The target is a phage gp6-like head-tail connector protein, or possibly one domain of it. The site on it is mostly helical and mixes aromatic and aliphatic side chains with charged ones. The binder is a nanobody of 126 residues.

Target sequence: MAEPNMKNEYSERFDQLRKNRVEMSFHKYGPAKTNFKDKLVDALKTHDLCIEKYKETKNTEYLVDAANYLMFEFMYPQLDGAYFKATDSDESAGTVGEAIGEWGL

Starting nanobody: QVQLVESGGGLVQAGGSLRLSCAASGLTSELKAMAWFRRAPGKEREFVAAIILNNGNTYYADSVKGRFTISRDHAKNTVSLQMNSLRPEDTAVYYCAATRLGILLNVDRLEDYDYWGQGTRVTVSA

Predicted starting complex, target first:
């Protein structure tokens, strides 16, 4: 039974670039909680603008930015009624990765 | 649909001052930052200064830091660039630009800016 090669299925470089961009944003705009919980920045709209810029320029840095806006909407949802409900089944591993993932449990 | 109109350019002697203005009209409520770029003869557009509209933070290219000041007038949707101690190498067409991209903005990344003015010429004579 073949195991996935995680270097082909996951990018730690992408994660590090995302974190670096968030740190830069903190210095420019202050904490993410203030900007997104208080709706000073529309996360989903700005995500869509980043995708447009990626398509226009082919600069993948905009994908790094887009992923961060999705993370901010996840953390501080602005859509009314937003919630998280894991789909845990043999066919969908909703919360299983959180328990097994980087912690090695 | 945002229109940007620059004004205030002209001819000035080295060591002199000019103040540029950029008036924004249209759907300006979506704008998150405004900036000045410039294009010297035979060169590409380069970043000069930016202001983040929601918090007033400003950023400057190293070549103008300490000599130029970007500011905004809330009442008139106007951004200004005060240029002091002008040098012949500041000669360029100056462009006002505006972006809808907020947080994670690279203030000097040209492609972030959605709207551009037609430019105002500044000539600094020796």
């Amino acid at each position: 039974m073949a195991e996935p090669n995680m270097k082909n299925e996951y990018s730690e470089r992408f994660d590090q670039l995302r974190k670096n961009r968030v740190e830069m944003s903190f210095h420019k705009y202050g904490p993410a909680k203030t900007n997104f919980k208080d709706k000073l920045v529309d996360a989903l709209k700005t995500h869509d603008l980043c995708i447009e810029k990626y398509k226009e320029t082919k600069n993948t840095e905009y994908l790094v930015d887009a992923a961060n806006y999705l993370m901010f909407e996840f953390m501080y949802p602005q859509l009314d009624g937003a919630y998280f409900k894991a789909t845990d089944s043999d066919e969908s591993a909703g919360t299983v990765g959180e328990a097994i993932g980087e912690w090695g449990l | 649909q945002v229109q940007l109109v620059e004004s205030g350019g002209g001819l000035v002697q080295a060591g002199g001052s000019l103040r540029l203005s950029c008036a924004a009209s249209g759907l300006t409520s979506e704008l998150k930052a405004m900036a000045w770029f410039r294009r010297a003869p035979g060169k590409e557009r380069e970043f000069v200064a930016a202001i983040i509209l929601n918090n007033g933070n400003t950023y400057y290219a190293d070549s103008v830091k300490g000599r130029f000041t970007i500011s905004r007038d809330h009442a008139k949707n106007t951004v200004s660039l005060q240029m002091n101690s002008l040098r012949p190498e500041d000669t360029a067409v100056y462009y006002c630009a505006a972006t809808r991209l907020g947080i994670l903005l690279n203030v000097d990344r040209l492609e972030d800016y959605d709207y551009w003015g037609q430019g105002t010429r500044v000539t600094v004579s020796a």

All structures and binding outcomes here come from computational prediction, not measurement. Residues are numbered sequentially along each chain, not by an antibody scheme.

At the start, the nanobody's third binding loop, CDR3, makes most of the contacts, while CDR2 lies against target K28 and Y29, and CDR1 reaches target K45. Each round makes one replacement in the baseline, meaning the best design so far.

## Round 1: R100S

Before R100S goes on the order sheet, does it hurt binding? No, it is predicted to be essentially neutral.

In CDR3, R100 rests against target L49. The much shorter serine keeps no lasting contact, while binder L105 gains a backbone hydrogen bond to target Y29. The arginine's packing seems dispensable, but with nothing gained overall, the baseline keeps R100.

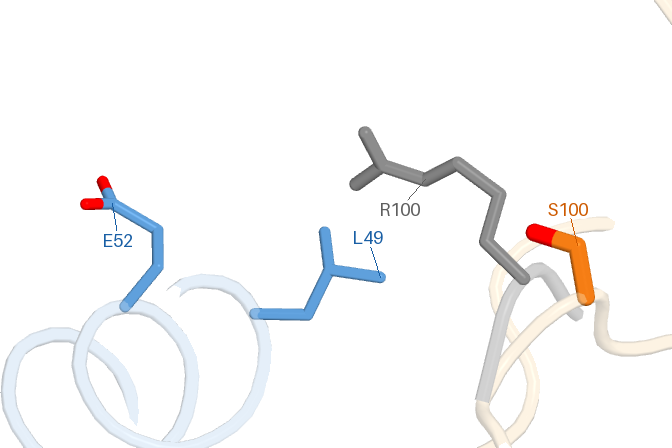
R100S near target L49 and E52, with the old side chain in grey, the new one in orange and target residues in blue. Dashes in these pictures mark polar contacts in a single prediction; the text follows the consensus of the predictions, so the two can differ.

## Round 2: Y59V

Would Y59V hurt how the nanobody sticks to the target? No, the prediction shows no real effect.

This CDR2 tyrosine lies against target K28, whereas valine meets target Y29. Binder L105 likewise moves its backbone hydrogen bond from target K28 to Y29, and binder V107 and L104 pick up target Y29 and F72, respectively. The exchanges appear to balance, and Y59 stays.

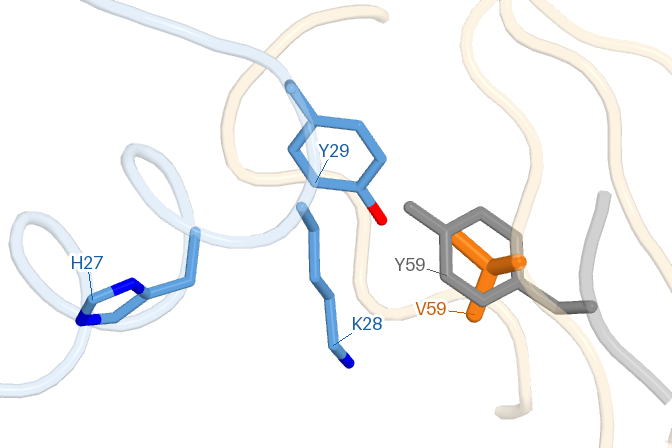
Y59V beside target H27, K28 and Y29.

## Round 3: T28I

Might T28I make this a weaker binder? Not weaker, just equivalent in the model.

Neither threonine nor isoleucine at this CDR1 position holds a contact with the target, so the added hydrophobic surface probably has nothing to cover. Binder L104 slips off target S25, with no evident cost. The baseline is unchanged.

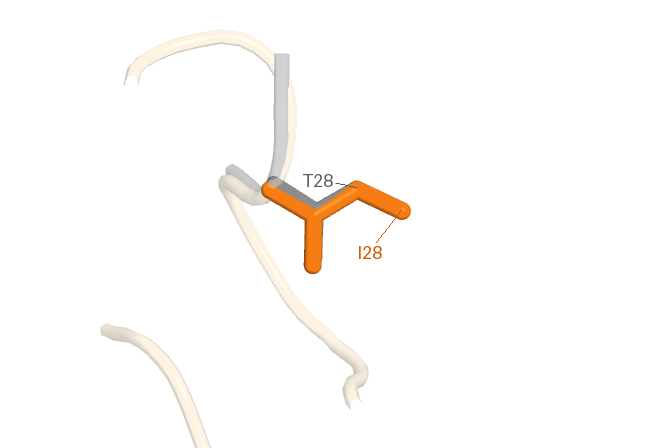
T28I on the nanobody, with no target residue near enough to be drawn.

## Round 4: L104I

How does the L104I variant compare with the baseline in affinity? Its predicted affinity is a close match.

L104 in CDR3 touches target R21, S25, D65, N68 and Y69, and makes a backbone hydrogen bond to that arginine. Isoleucine, which branches closer to the backbone, meets target N35 and V41 instead. Binder Y59 also gains contact with target Y29, and binder E111 a hydrogen bond to target N59. The contacts do not explain why such different arrangements come out even. L104 is retained.

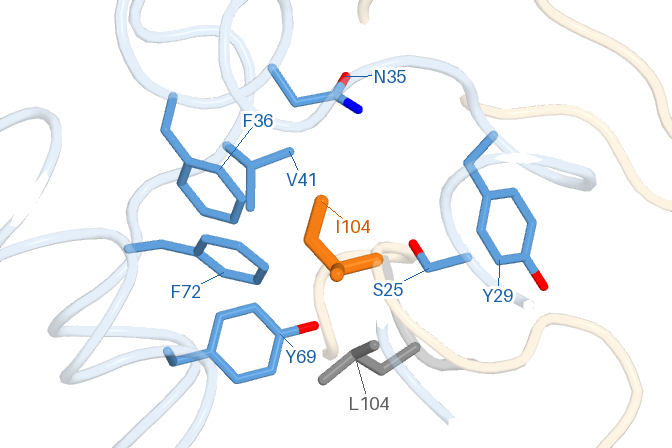
L104I among target residues including S25, N35, V41 and Y69.

## Round 5: I103V

Does I103V favour binding or disfavour it? Neither, according to the prediction.

I103 in CDR3 sits in a hydrophobic pocket formed by target Y29, F36, V41 and Y69. Valine, one carbon smaller, touches target N35 and F36 and preserves the backbone hydrogen bond to target Y69, while binder L104 loses target S25. Isoleucine's extra carbon apparently contributes little, and the baseline stays as it is.

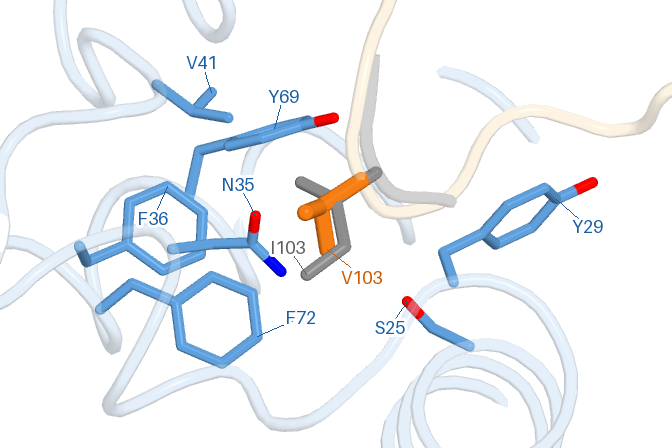
I103V with target Y29, N35, F36, V41 and Y69 around it.

## Round 6: R109I

Before ordering R109I, should we expect it to hurt binding? Yes, predicted binding suffers.

R109 in CDR3 forms salt bridges with target E61 and D65 and leans on target Y62, although it also lies near the positive charge of target R21. With isoleucine, the complex cannot be modelled reliably, so there are no new contacts to interpret. Loss of the salt bridges is a plausible cause, since a hydrocarbon side chain cannot pair with carboxylates. R109 stays.

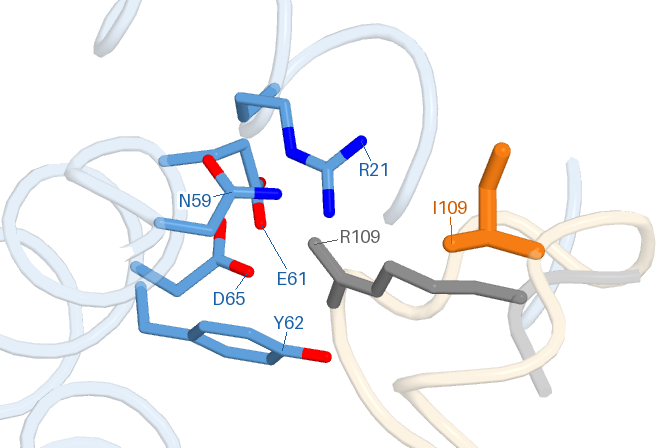
R109I near target R21, E61, Y62 and D65.

## Round 7: V107I

Would V107I loosen the nanobody's hold? No, it is expected to have no real effect.

V107 in CDR3 only grazes target K28, and isoleucine brushes target K28 and Y29 just as lightly. One more carbon seems too little to turn this into useful packing, so the replacement is not carried forward.

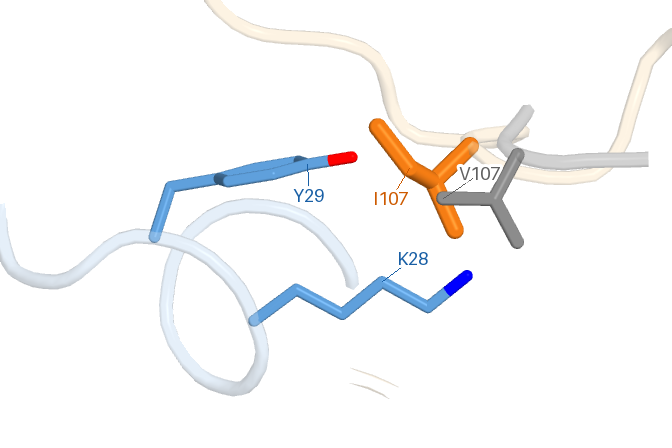
V107I next to target K28 and Y29.

## Round 8: N106M

Could N106M leave the nanobody a weaker binder? Not weaker; the two are computed to be about equal.

N106 in CDR3 makes only glancing contact with target R21, K28 and E61. Methionine's longer, nonpolar chain settles against target R21 and M24. Binder L105 shifts its backbone hydrogen bond from target K28 to Y29, and binder E111 gains a hydrogen bond to target N59. The added contacts bring no clear benefit, and N106 remains.

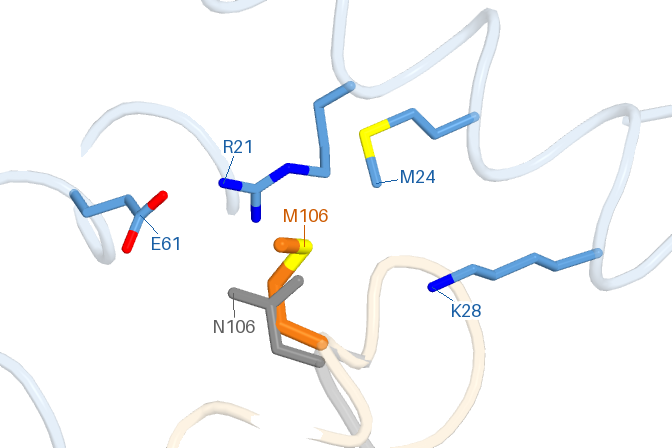
N106M with target R21, M24, K28 and E61.

## Round 9: I103F

How does I103F measure up against the baseline in affinity? It is predicted to outperform it.

Isoleucine touches target Y29, F36, V41 and Y69. Phenylalanine keeps target Y29 and F36, reaches S25, A32, N35 and F72, and makes its backbone hydrogen bond to target S25 instead of Y69. The broad ring probably fills this aromatic pocket better than either isoleucine or valine.

The neighbours adjust too. Binder L104 leaves target S25 and gains a backbone hydrogen bond to target Y69, while binder L105 transfers its backbone bond from target K28 to Y29 and nestles against that tyrosine. I103F joins the baseline.

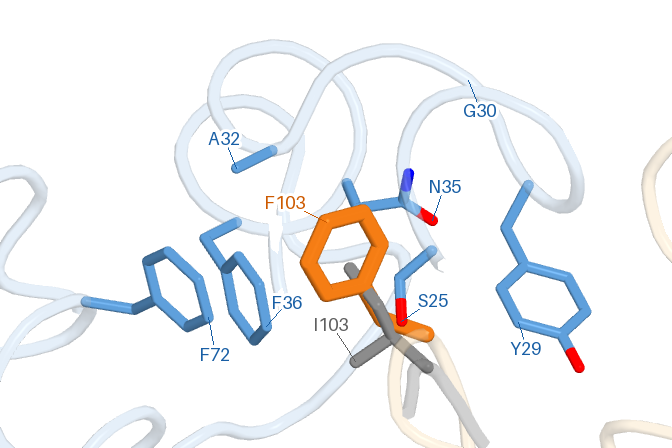
I103F amid target S25, Y29, A32, N35, F36 and F72.

## Round 10: L105P

Is binding favoured or disfavoured by L105P? Favoured, the model predicts.

In the baseline, this CDR3 leucine engages target Y29 through packing and a backbone hydrogen bond. Proline lies against target R21 and M24, with a backbone hydrogen bond to target K28. In CDR2, I52 gains packing against the same lysine, and N55 a hydrogen bond to its backbone, as Y59 loses one. Binder L104 switches a backbone bond from target R21 to Y29, and binder L101 lets go of target K53.

Proline restricts the backbone, so it may hold the loop in a suitable shape while its ring supplies nonpolar contact. L105P is carried forward with I103F.

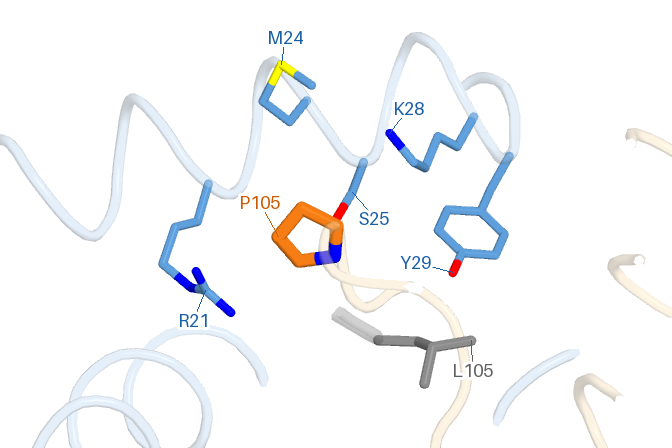
L105P near target R21, M24, K28 and Y29, with the old binder laid onto the new pose.

## Round 11: F103I

If F103I goes on the order sheet, does binding suffer? Yes, and the predicted loss is large.

This restores the original isoleucine, now with P105 present. It touches target S25, Y29, N35, F36, V41 and Y69, but misses A32 and F72, and its backbone hydrogen bond returns from target S25 to Y69. Binder I52 loses target K28, and new contacts from binder E111 to target N59 and Y62 do not compensate. As in round 9, the ring's reach across the pocket seems to matter. F103 stays.

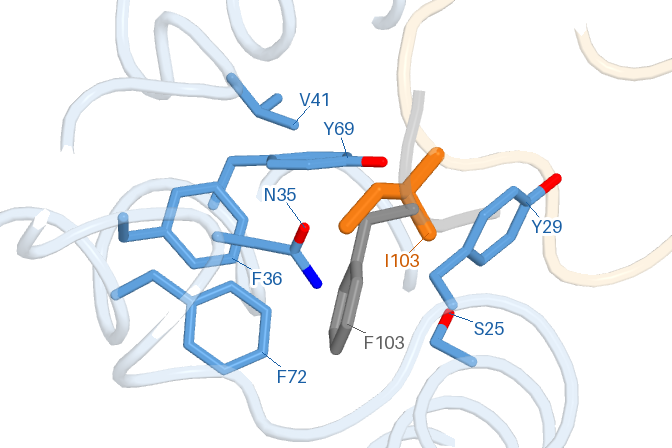
F103I surrounded by target S25, Y29, F36, V41, Y69 and F72.

## Round 12: P105E

Would P105E hurt how well the nanobody sticks? Yes, it is predicted to hurt a great deal.

Glutamate touches target M24 and K28 but lacks proline's contact with target R21 and its backbone hydrogen bond to target K28. It forms no salt bridge with either. Binder I52 and V107 also lose that lysine, and binder G102 loses a backbone bond to target Y69.

Binder F103 gains target V41 and Y69, and binder E111 gains target Y62, yet this is not enough. Proline now beats both leucine and glutamate, which suggests that its rigid shape counts. The baseline keeps P105.

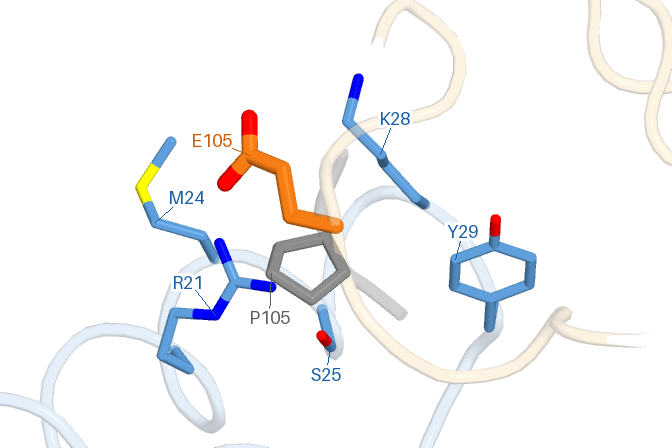
P105E beside target R21, M24, S25, K28 and Y29.

## Round 13: N54R

Might N54R make the nanobody a weaker binder? Not weaker; it is modelled as stronger, in fact.

N54 in CDR2 scarcely reaches target N35 and L40. Arginine hydrogen-bonds to target N35 and the backbone of target Y29, and lies against target L40. Its length and hydrogen-bond donors seem to bridge a gap that asparagine cannot, with no salt bridge involved. N54R enters the baseline.

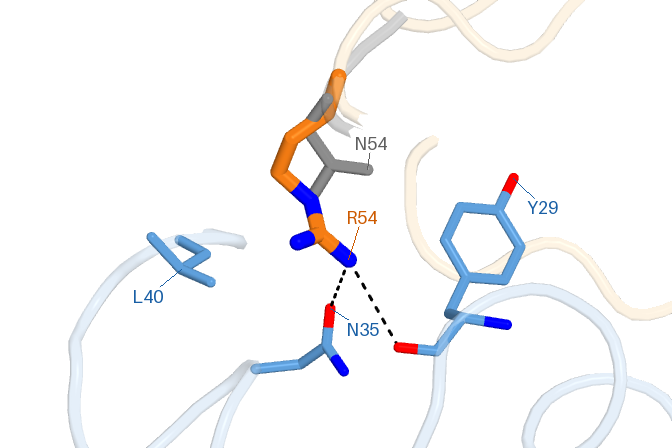
N54R with target Y29, N35 and L40.

## Round 14: D114S

Where does D114S stand against the baseline in affinity? The two match closely in the prediction.

D114 in CDR3 forms a salt bridge with target K53, and serine substitutes a hydrogen bond to the same lysine. A neutral polar partner appears sufficient here, but it offers no advantage, so D114 remains.

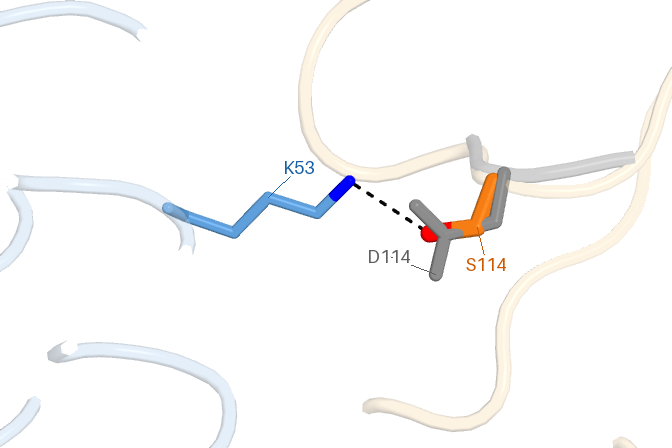
D114S next to target K53.

## Round 15: E30Q

Does E30Q work for binding or against it? Neither, it seems from the model.

E30 in CDR1 pairs with target K45. Glutamine has a similar size but no charge, and it keeps no persistent contact. The salt bridge may be worth little because its attraction is offset by the cost of drawing both charges away from water. The baseline retains E30.

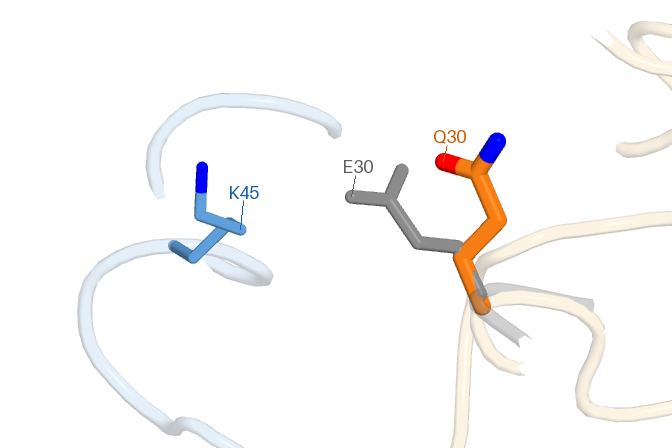
E30Q near target K45.

## Round 16: E111W

Before E111W is ordered, does it look harmful to binding? No, it is computed to be essentially neutral.

Glutamate and tryptophan at this CDR3 position both touch target T57 and make a backbone hydrogen bond to target K53. Binder L101 adds a contact with target T46. A bond made through the backbone can survive a change of side chain, which may be why such different residues fare alike. E111 stays.

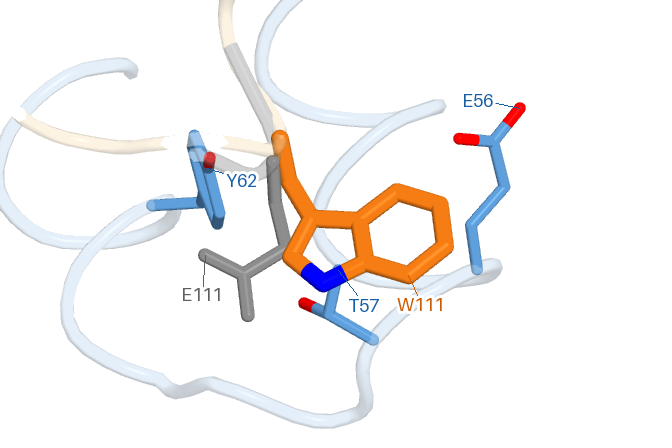
E111W alongside target E56, T57 and Y62.

## Round 17: R109I

Would R109I hurt binding now that the baseline carries N54R, I103F and L105P? Yes, it is predicted to hurt severely.

Arginine still pairs with target E61 and D65 and rests on target Y62, whereas isoleucine holds no stable contact. Binder D112 also loses its packing against target Y62, and binder L101 regains target K53 without rescuing the design. Together with round 6, this suggests that the arginine's contacts outweigh any repulsion from target R21. R109 is kept.

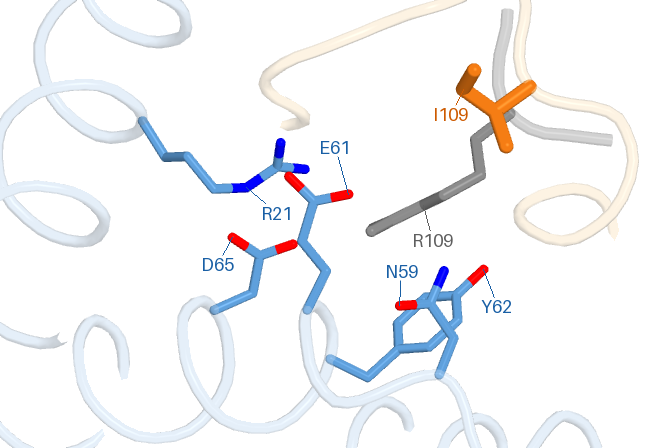
R109I with target R21, N59, E61, Y62 and D65.

## What does this target want from a binder?

The best design combines N54R, I103F and L105P. It is predicted to bind far better than the starting nanobody, and its interface is modelled with confidence.

Final nanobody: QVQLVESGGGLVQAGGSLRLSCAASGLTSELKAMAWFRRAPGKEREFVAAIILRNGNTYYADSVKGRFTISRDHAKNTVSLQMNSLRPEDTAVYYCAATRLGFLPNVDRLEDYDYWGQGTRVTVSA

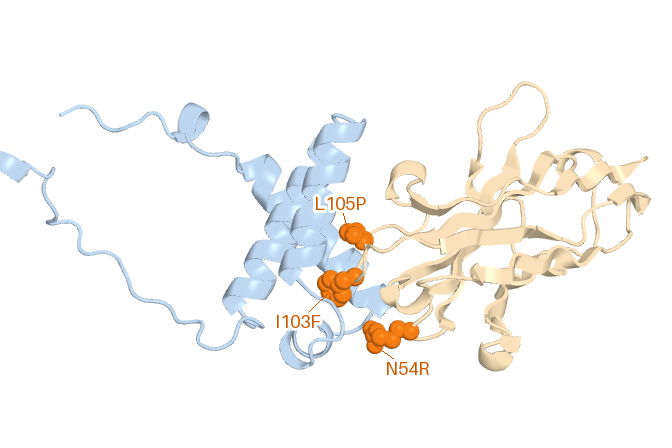
The whole final complex, with the target in pale blue, the nanobody in pale orange and the side chains that differ from the start as orange spheres.

The predictions favour an interface carried mainly by three CDR3 positions. They prefer phenylalanine at 103, in the pocket lined by target Y29, F36 and F72; proline at 105, against target R21 and M24; and arginine at 109, paired with target E61 and D65. In CDR2, they favour a long hydrogen-bond donor, arginine, at 54 to reach target N35 and the backbone of target Y29.

Binder positions 28, 30, 59, 100, 104, 106, 107, 111 and 114 each tolerate the one replacement tried, without a predicted gain. Salt bridges thus appear unequal: those to target K45 and K53 can each be given up, while removing the arginine that pairs with target E61 and D65 is costly. The choices to avoid, as far as these predictions go, are a smaller aliphatic residue in place of binder F103, glutamate or a return to leucine in place of P105, and a nonpolar residue such as isoleucine in place of R109.